The target is a bacterial methyltransferase.

Target sequence: MFRRVWDWLAPGGDFVFSCEHPVFTAEGSQEWYPGPGGAPLHWPVDRYFTEGRRTARFLGCDVVKYHHTLTTYVQTLLETGFVLKALVEPKPDPRLMDVPGMADELRRPMMLLLSAHKPE

Starting minibinder sequence: GEFIVFDFDGRHIYAFKESSEDVIRLFEQIYNDALAKFLRRAPRSGRSRPGPYDDFMRLFREELAEIIRRLREEERR

Predicted starting complex, target first:
Amino acid sequence: MFRRVWDWLAPGGDFVFSCEHPVFTAEGSQEWYPGPGGAPLHWPVDRYFTEGRRTARFLGCDVVKYHHTLTTYVQTLLETGFVLKALVEPKPDPRLMDVPGMADELRRPMMLLLSAHKPE
Amino acid sequence: GEFIVFDFDGRHIYAFKESSEDVIRLFEQIYNDALAKFLRRAPRSGRSRPGPYDDFMRLFREELAEIIRRLREEERR
Repeated sequence: MFRRVWDWLAPGGDFVFSCEHPVFTAEGSQEWYPGPGGAPLHWPVDRYFTEGRRTARFLGCDVVKYHHTLTTYVQTLLETGFVLKALVEPKPDPRLMDVPGMADELRRPMMLLLSAHKPE
Repeated sequence: GEFIVFDFDGRHIYAFKESSEDVIRLFEQIYNDALAKFLRRAPRSGRSRPGPYDDFMRLFREELAEIIRRLREEERR
């Protein structure tokens, strides 16, 4: 995957890669562990170092999801030859905290964003 | 600049020749817009948890792909 982008990208170019965050994908259910009244108690992280297929909870859709560690994403970029420019974990905008449930979205990341540079 | 979107195993790669800082900012904006929509639409069947997060992922990917498609069309013109 990253080798295909490397081959396409002109020297001096950048790219941005997004994926589901390893914290989000590790356990696989992609559901909060329920507390009293069904409240979001904890986001489960399990099998983190067992990379590979995960069964996502979805209805009527047969989408295969994969779990990789943060090390795998970052080291594969570096070993391909890219210079890492940024690593970003998107988080709720403070201006949106009125939205019910938004505060819980600060308790774990869902997306990982990497920005990489192909040297001249 | 030029950019390409690759969709592989539910992962998206966005290759850009423009400022990556602006692309990151756009990504964060779309993330928050989709998240707010998801949380406002989530079923609340007497529980305080939102619905399936796959619905959020679909909303996010659809909005992102639409914006990238528009940017590609504008660049070609």

All structures and changes in binding described here are predicted, not measured.

## Variant 1

With Asp7 to Val and Met57 to Phe, predicted binding improves over the starting design. The binder's Asp7 has no steady contact, whereas valine packs against target Met1, Phe15 and Phe17 and pairs its backbone with Ser18. In the binder's second helix, Phe57 keeps methionine's partners, target Glu20, Phe24 and Met111. A strand-forming, nonpolar residue plausibly suits position 7, though neither change is tested alone. This variant becomes the running best.

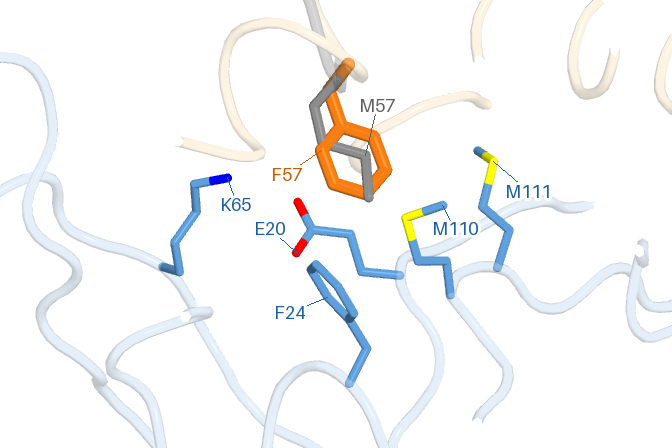
Met57 to Phe near target Glu20, Phe24 and Met111, with the old side chain gray, the new one orange and target residues blue. Dashes in these pictures mark polar contacts in a single prediction; the text goes by what most predictions agree on, which may be fewer bonds.

## Variant 2

Following Ile24 to Phe and Leu39 to Ile, the modelled complex shows impaired binding. In the binder's first helix, the new phenylalanine keeps target Val88 and Leu113 and also reaches Val16, Ala86, Leu114 and Ser115. Ile39 trades target Val99 for Glu105. Elsewhere, binder Ser20 loses its hydrogen bond to target Asp14, so the larger ring may disturb the surrounding fit. Both changes are dropped.

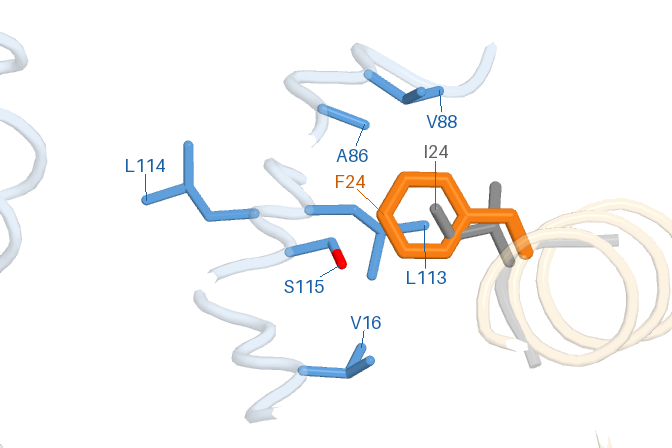
Ile24 to Phe among target Val16, Ala86, Val88 and Leu113.

## Variant 3

In a word, the prediction for Arg49 to Trp with Tyr53 to Phe is neutral. Without its hydroxyl, binder residue 53 loses hydrogen bonds to target Trp32, Glu105 and Arg108, but its ring still lies against Phe24, Trp32, Trp43 and Met110. In the binder's loop, Trp49 gives up a hydrogen bond to target Gly38 and makes one to Glu31. Either the hydroxyl is dispensable or the loop compensates. The running best stands.

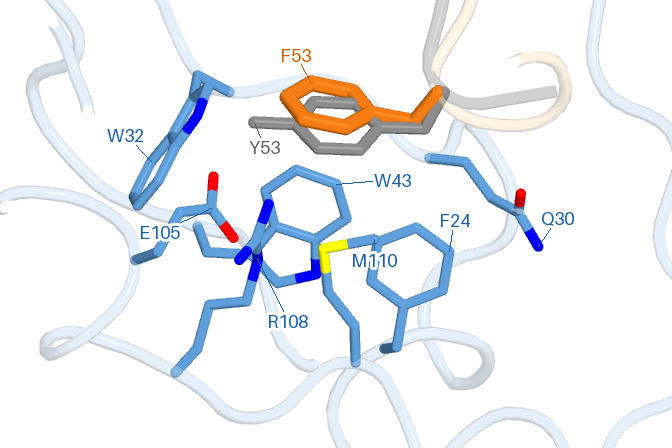
Tyr53 to Phe beside target Phe24, Trp32, Trp43, Glu105 and Arg108.

## Variant 4

Our model estimates that Tyr31 to Phe leaves binding about the same. This first-helix ring stays against target Pro90, Lys91, Met110 and Met111, letting go of Pro92. The tyrosine shows no hydrogen bond to the target, which probably explains why its hydroxyl is not missed. The change is not kept.

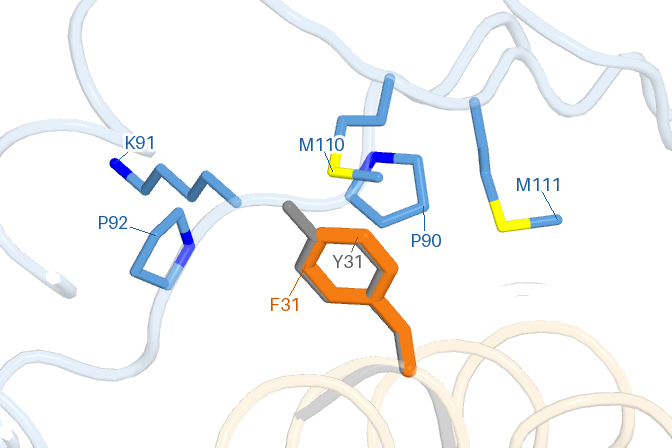
Tyr31 to Phe beside target Pro90, Lys91, Met110 and Met111.

## Variant 5

The variant carrying Phe27 to Arg and Asn32 to Ser is predicted to bind far less avidly than the running best. Arg27 forms a hydrogen bond with target Ser18 but abandons the ring's packing on Pro90 and Met111. Ser32 still bonds to the backbone of target Asp93, yet loses the bond to Lys91 and the packing on Pro92, Asp93 and Leu96. Putting a charge on a nonpolar patch and shortening a well-placed amide could both be costly. Neither is kept.

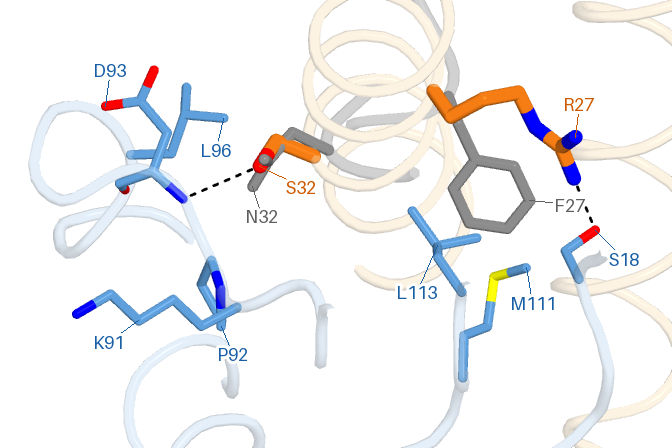
Phe27 to Arg and Asn32 to Ser, with target Ser18, Lys91, Asp93 and Leu113.

## Variant 6

Our calculations indicate that Phe8 to Trp with Ile24 to Glu disfavors complex formation. The binder's new tryptophan leaves target Met111 for Met1 and Phe17 and pairs its backbone with Val16 and Ser18, suggesting that the first strand has slipped. Binder Glu24 loses target Val88 and sets a carboxylate against Leu113, a poor partner for a charge. The pair is discarded.

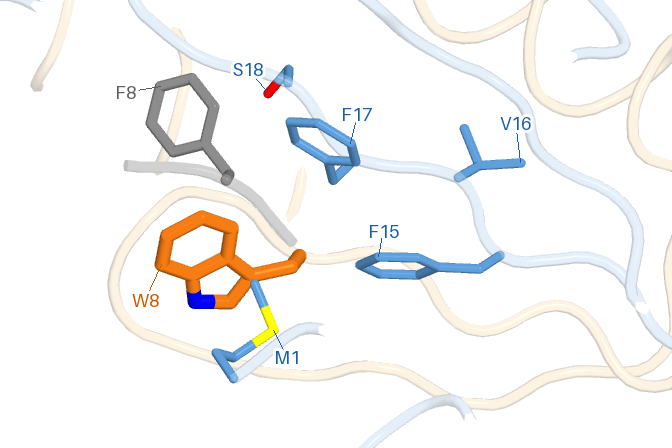
Phe8 to Trp near target Met1, Val16, Phe17 and Ser18, with the old binder laid onto the new pose.

## Variant 7

For Glu2 to Pro, Phe3 to His, Phe27 to Tyr and Phe38 to Trp together, predicted binding improves on the running best. The binder's previously loose N-terminus now engages: Pro2 rests on target Trp8 and pairs its backbone with Ala10, while His3 pairs with Asp14. Tyr27 loses target Met111 but holds Pro90 and Leu113 and adds a hydrogen bond to Ser18. Unlike arginine, it supplies that bond while retaining a ring. Binder residue 38 has no steady contact before or after. The credit cannot be divided, and all four changes carry forward.

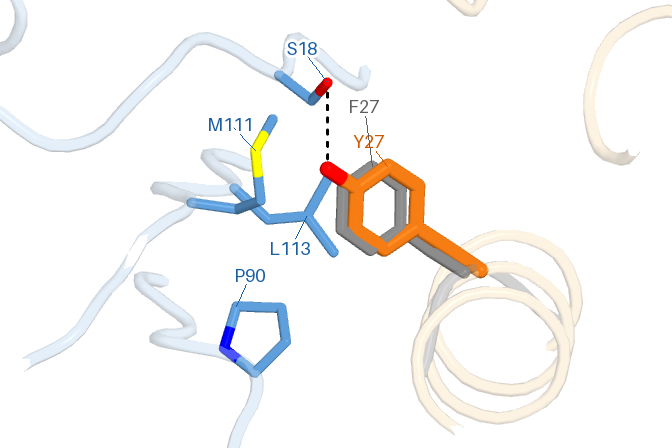
Phe27 to Tyr among target Ser18, Pro90, Met111 and Leu113.

## Variant 8

Following Tyr53 to Val, the complex shows weaker predicted binding. The binder's tyrosine packs against target Phe24, Trp43, Glu105 and Met110 and forms hydrogen bonds with Trp32, Glu105 and Arg108. Valine reaches only Phe24. Set beside the tolerated phenylalanine of variant 3, this suggests that the pocket chiefly needs a large ring. Tyrosine stays.

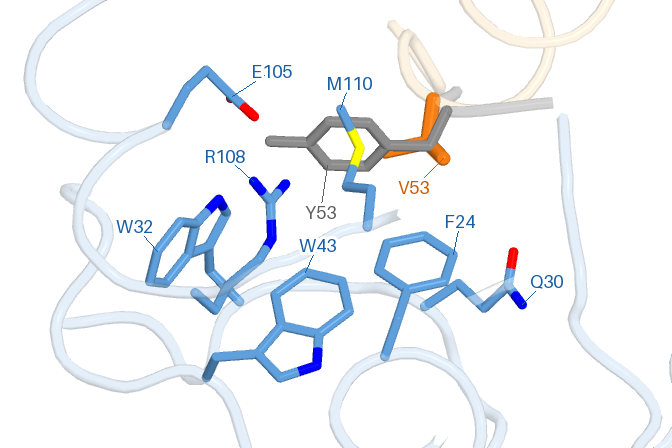
Tyr53 to Val, with target Phe24, Trp32, Trp43, Glu105 and Met110.

## Variant 9

Summed up in a word, the forecast for Phe6 to Tyr, Gly10 to Leu, Leu39 to Lys and Phe57 to Leu is worse. Binder Tyr6 gains a hydrogen bond to target Ser18, Leu10 finds Phe17, Cys19 and Tyr73, and Lys39 exchanges Val99 for a salt bridge with Glu105. However, binder Leu57 merely grazes target Glu20, where phenylalanine also covers Phe24, Met110 and Met111. Binder Tyr53 loses its bonds to target Trp32 and Glu105 as well. Losses along the second helix may outweigh the gains, and none of the changes is retained.

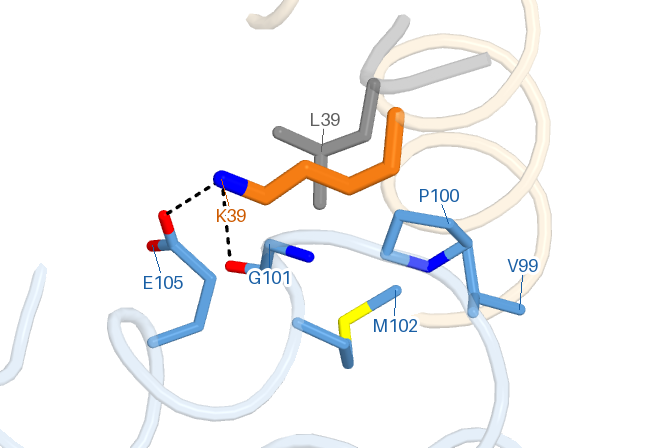
Leu39 to Lys beside target Val99, Gly101, Met102 and Glu105.

## Variant 10

Our model estimates that Pro2 to Ile, Asp9 to Tyr, Ala15 to Ser and Leu39 to Ser together diminish binding. Binder positions 2 and 15 both come off target Trp8, and Ser39 only brushes the patch around Val99 and Met102 that leucine covers. Binder Tyr9 gains packing and a hydrogen bond with target Glu20, apparently too little to repay the lost nonpolar contact. The running best is unchanged.

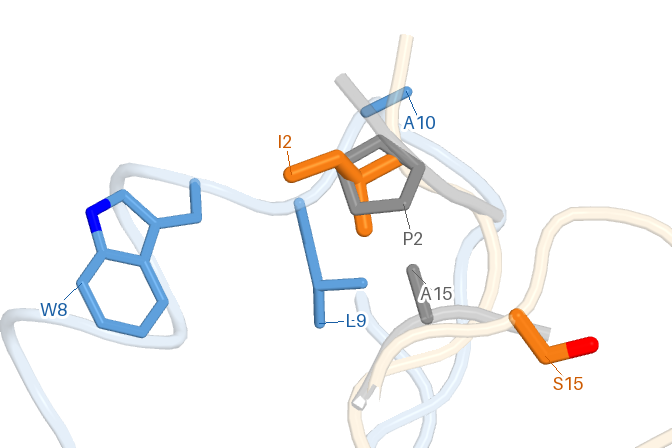
Pro2 to Ile and Ala15 to Ser near target Trp8, Leu9 and Ala10.

## Variant 11

The variant with Gly1 to Ser, Val5 to Ile, Ile13 to Val and Tyr53 to Ile is expected to bind less avidly than the running best. Binder Ser1 adds a hydrogen bond to the backbone of target Trp8, Ile5 preserves valine's contacts, and the shorter Val13 hardly reaches Trp8. Binder Ile53 touches target Phe24, Gln30 and Met110 but loses Trp43 and tyrosine's hydrogen bonds. Given variant 8, the missing ring is the likeliest cause. The set is dropped.

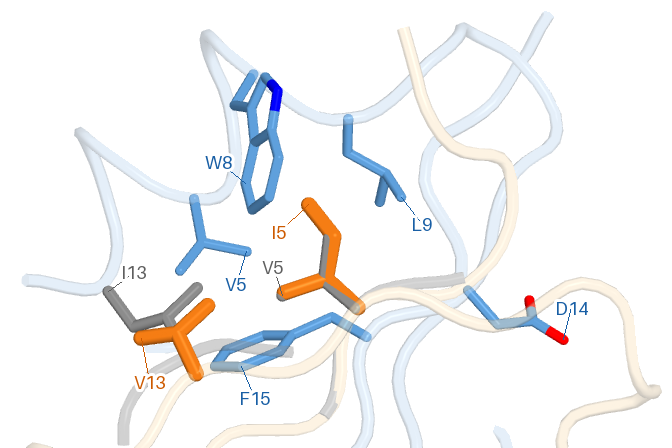
Val5 to Ile and Ile13 to Val beside target Val5, Trp8 and Leu9.

## Variant 12

Our calculations indicate that Glu21 to Asp with Tyr53 to Asn makes complex formation less favorable. One methylene shorter, binder Asp21 no longer forms the salt bridge with target Lys85. Asn53 leaves the pocket of target Phe24, Trp43 and Met110, instead bonding to Gln30 and Lys65 and touching Phe58. These polar contacts seem a poor substitute for a buried ring, though the lost salt bridge may contribute. Neither change survives.

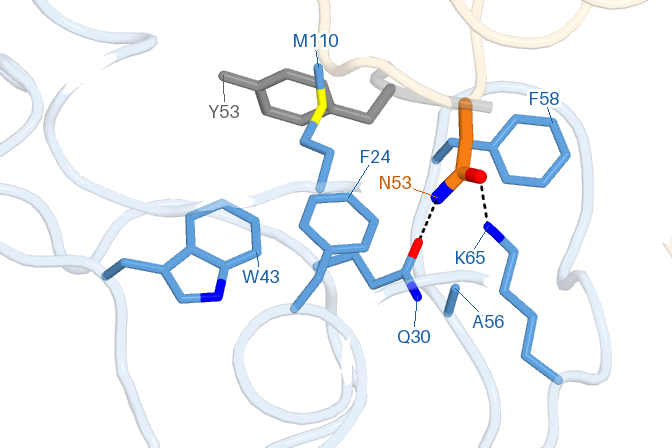
Tyr53 to Asn, with target Phe24, Gln30, Trp43, Phe58 and Lys65.

## Variant 13

With Ile24 to Phe and Phe56 to Glu, predicted binding deteriorates sharply against the running best. The binder's new ring again spreads beyond target Leu113 to Val16, Ala86, Val88 and Ser115, while neighboring binder Val23 loses target Val16. Binder Glu56 makes no steady contact where phenylalanine covers target Met110, and binder Tyr31 loses Met110 too. Uncovering that methionine may compound a poor fit at position 24. Both changes are rejected.

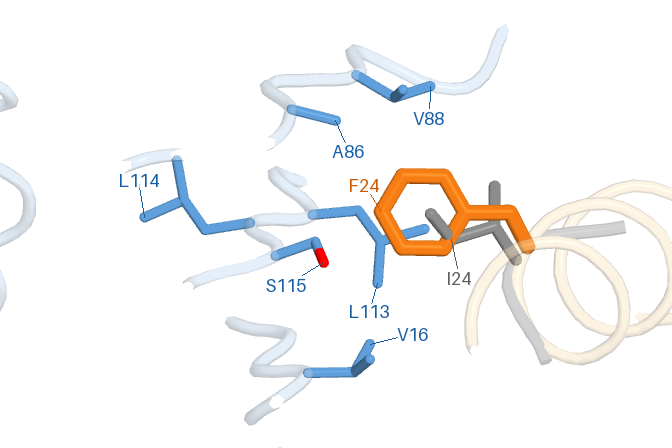
Ile24 to Phe against target Val16, Ala86, Val88, Leu113 and Ser115.

## Variant 14

Following Asn32 to Ser, Leu35 to Asn, Ser45 to Thr and Arg49 to Asn, the modelled complex shows severely impaired binding. The binder shifts position, and none of the new residues holds a steady contact. Gone are Asn32's bonds to the backbone of target Lys91 and Asp93, and Leu35's packing on Met102, Glu105 and Met110. Binder loop residues 45 and 49 have only glancing contacts to lose, so the first-helix changes are the stronger suspects. The running best stands.

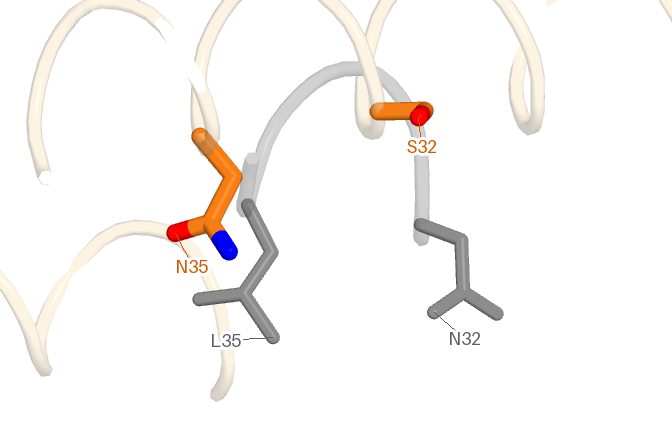
Asn32 to Ser and Leu35 to Asn, with the old binder laid onto the new pose and no target residue close enough to draw.

## Variant 15

For Ile4 to Val, the prediction in a word is better. Isoleucine packs on target Asp14, whereas valine only skims Leu9 and Asp14, so its own contacts do not explain the gain. Further along, binder Phe6 meets target Ser18, Phe8 meets Met111 and Asp9 pairs its backbone with Ser18, although some packing is lost elsewhere. The smaller side chain may let the strand settle more closely. This variant becomes the running best.

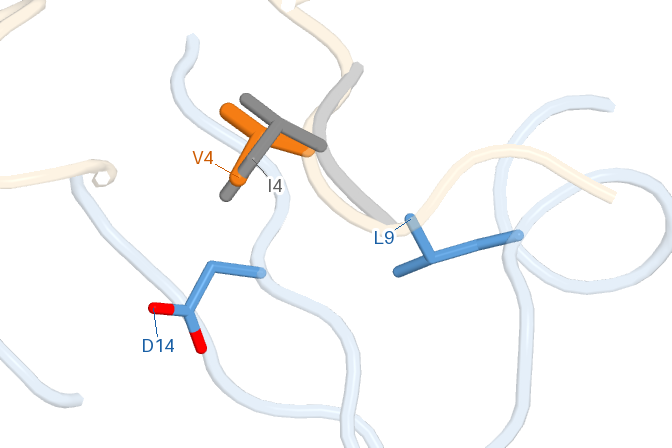
Ile4 to Val beside target Leu9 and Asp14.

## Variant 16

Our model estimates that Ile24 to Val makes little difference to binding. Both side chains rest on target Leu113. A modest aliphatic residue appears sufficient here, whereas the variants containing phenylalanine or glutamate, each alongside another change, fare worse. Isoleucine stays.

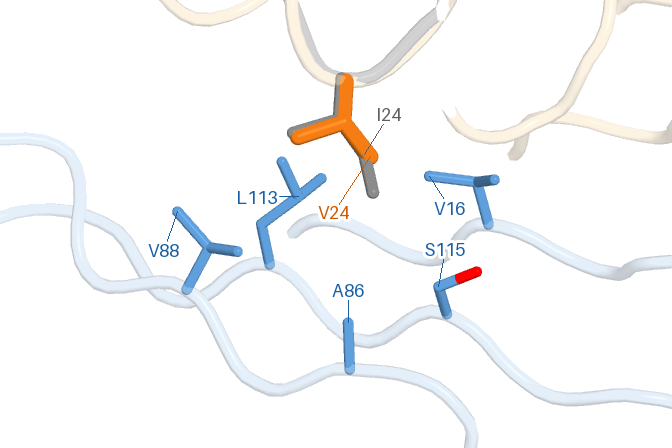
Ile24 to Val near target Val16, Val88 and Leu113.

## Variant 17

The Val5 to Ile variant is predicted to bind about as well as the running best. Either binder residue packs against target Val5, Trp8 and Leu9 and pairs its backbone with Asp14 and Val16. Both are beta-branched and suit a strand, and the extra carbon finds no new partner. Valine is retained.

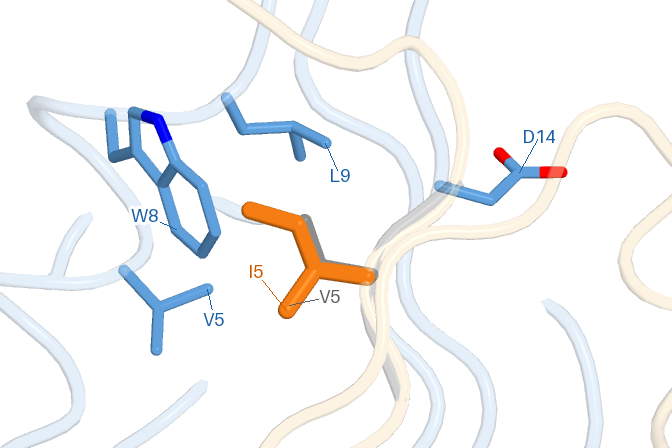
Val5 to Ile against target Val5, Trp8, Leu9 and Asp14.

## Variant 18

Our calculations indicate that Pro2 to Glu, Val5 to Ile, Ser20 to Gly and Asn32 to Gln jointly disfavor complex formation. Binder Glu2 releases target Trp8 and Ala10, and Gly20 lacks the hydroxyl that bonds to Asp14 and Lys85. The longer Gln32 keeps the bond to target Lys91 but loses the bond to Asp93 and the packing on Leu96. Binder Ile5 keeps its contacts and is neutral alone, so the other changes probably bear the cost. None is kept.

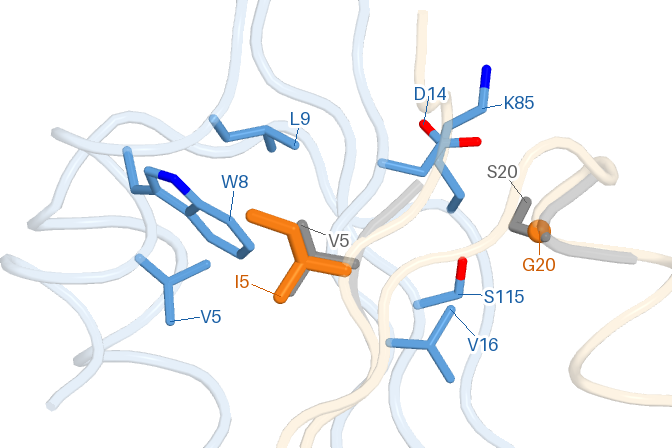
Val5 to Ile and Ser20 to Gly, with target Trp8, Asp14, Val16 and Lys85.

## Variant 19

When Tyr31 to Phe is made on the current running best, predicted binding remains essentially unchanged. The ring keeps target Pro90, Lys91 and Met111. It and binder Leu35 lose target Met110, which binder Phe57 picks up. As in variant 4, the hydroxyl seems optional, and the running best stands.

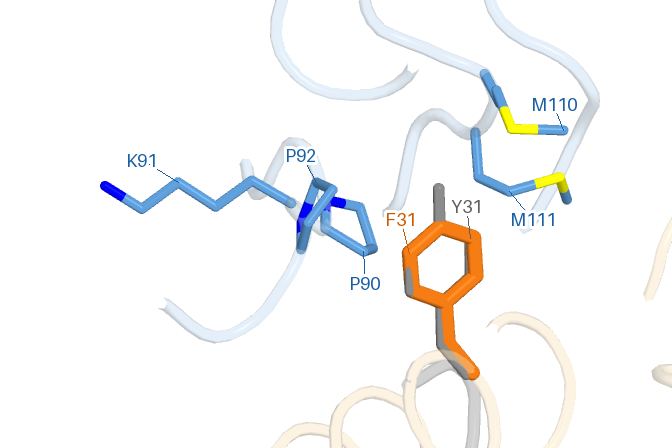
Tyr31 to Phe near target Pro90, Lys91, Met110 and Met111.

## What the target asks of a binder

The best design overall is variant 15, which also carries the changes from variants 1 and 7. It is predicted to bind far better than the start, with a confidently modelled interface.

Final sequence: GPHVVFVFDGRHIYAFKESSEDVIRLYEQIYNDALAKWLRRAPRSGRSRPGPYDDFFRLFREELAEIIRRLREEERR

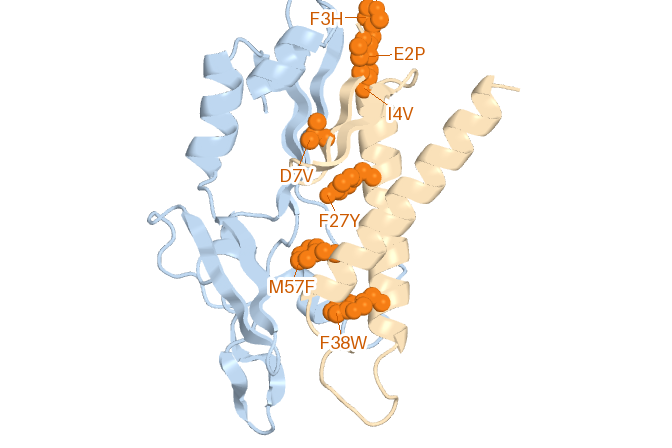
The whole final complex, with the target pale blue, the binder pale orange and side chains that differ from the start as orange spheres.

The predictions favor a binder strand paired with the target's backbone from Asp14 to Ser18. It carries valine at position 4, valine or isoleucine at 5 and valine at 7, preceded by Pro2 resting on target Trp8.

In the binder's first helix, they favor Ser20 and Glu21 facing target Lys85, a modest aliphatic residue at 24, and rings at 27 and 31 against target Pro90. Binder Asn32 has the reach to bond to the backbone of both target Lys91 and Asp93, while leucines at 35 and 39 cover target Met102. In the second helix, they favor an aromatic residue at 53 between target Phe24, Trp43 and Met110, with phenylalanines at 56 and 57 over target Met110 and Met111.

The predictions disfavor replacing the ring at binder position 53 with a smaller side chain. Less certainly, because these changes come in combinations, they disfavor bulk or charge at 24, charge at 27 or 56, replacing Asn32, and polar residues at 35 or 39. In these models, a new hydrogen bond or salt bridge seldom makes up for lost nonpolar packing.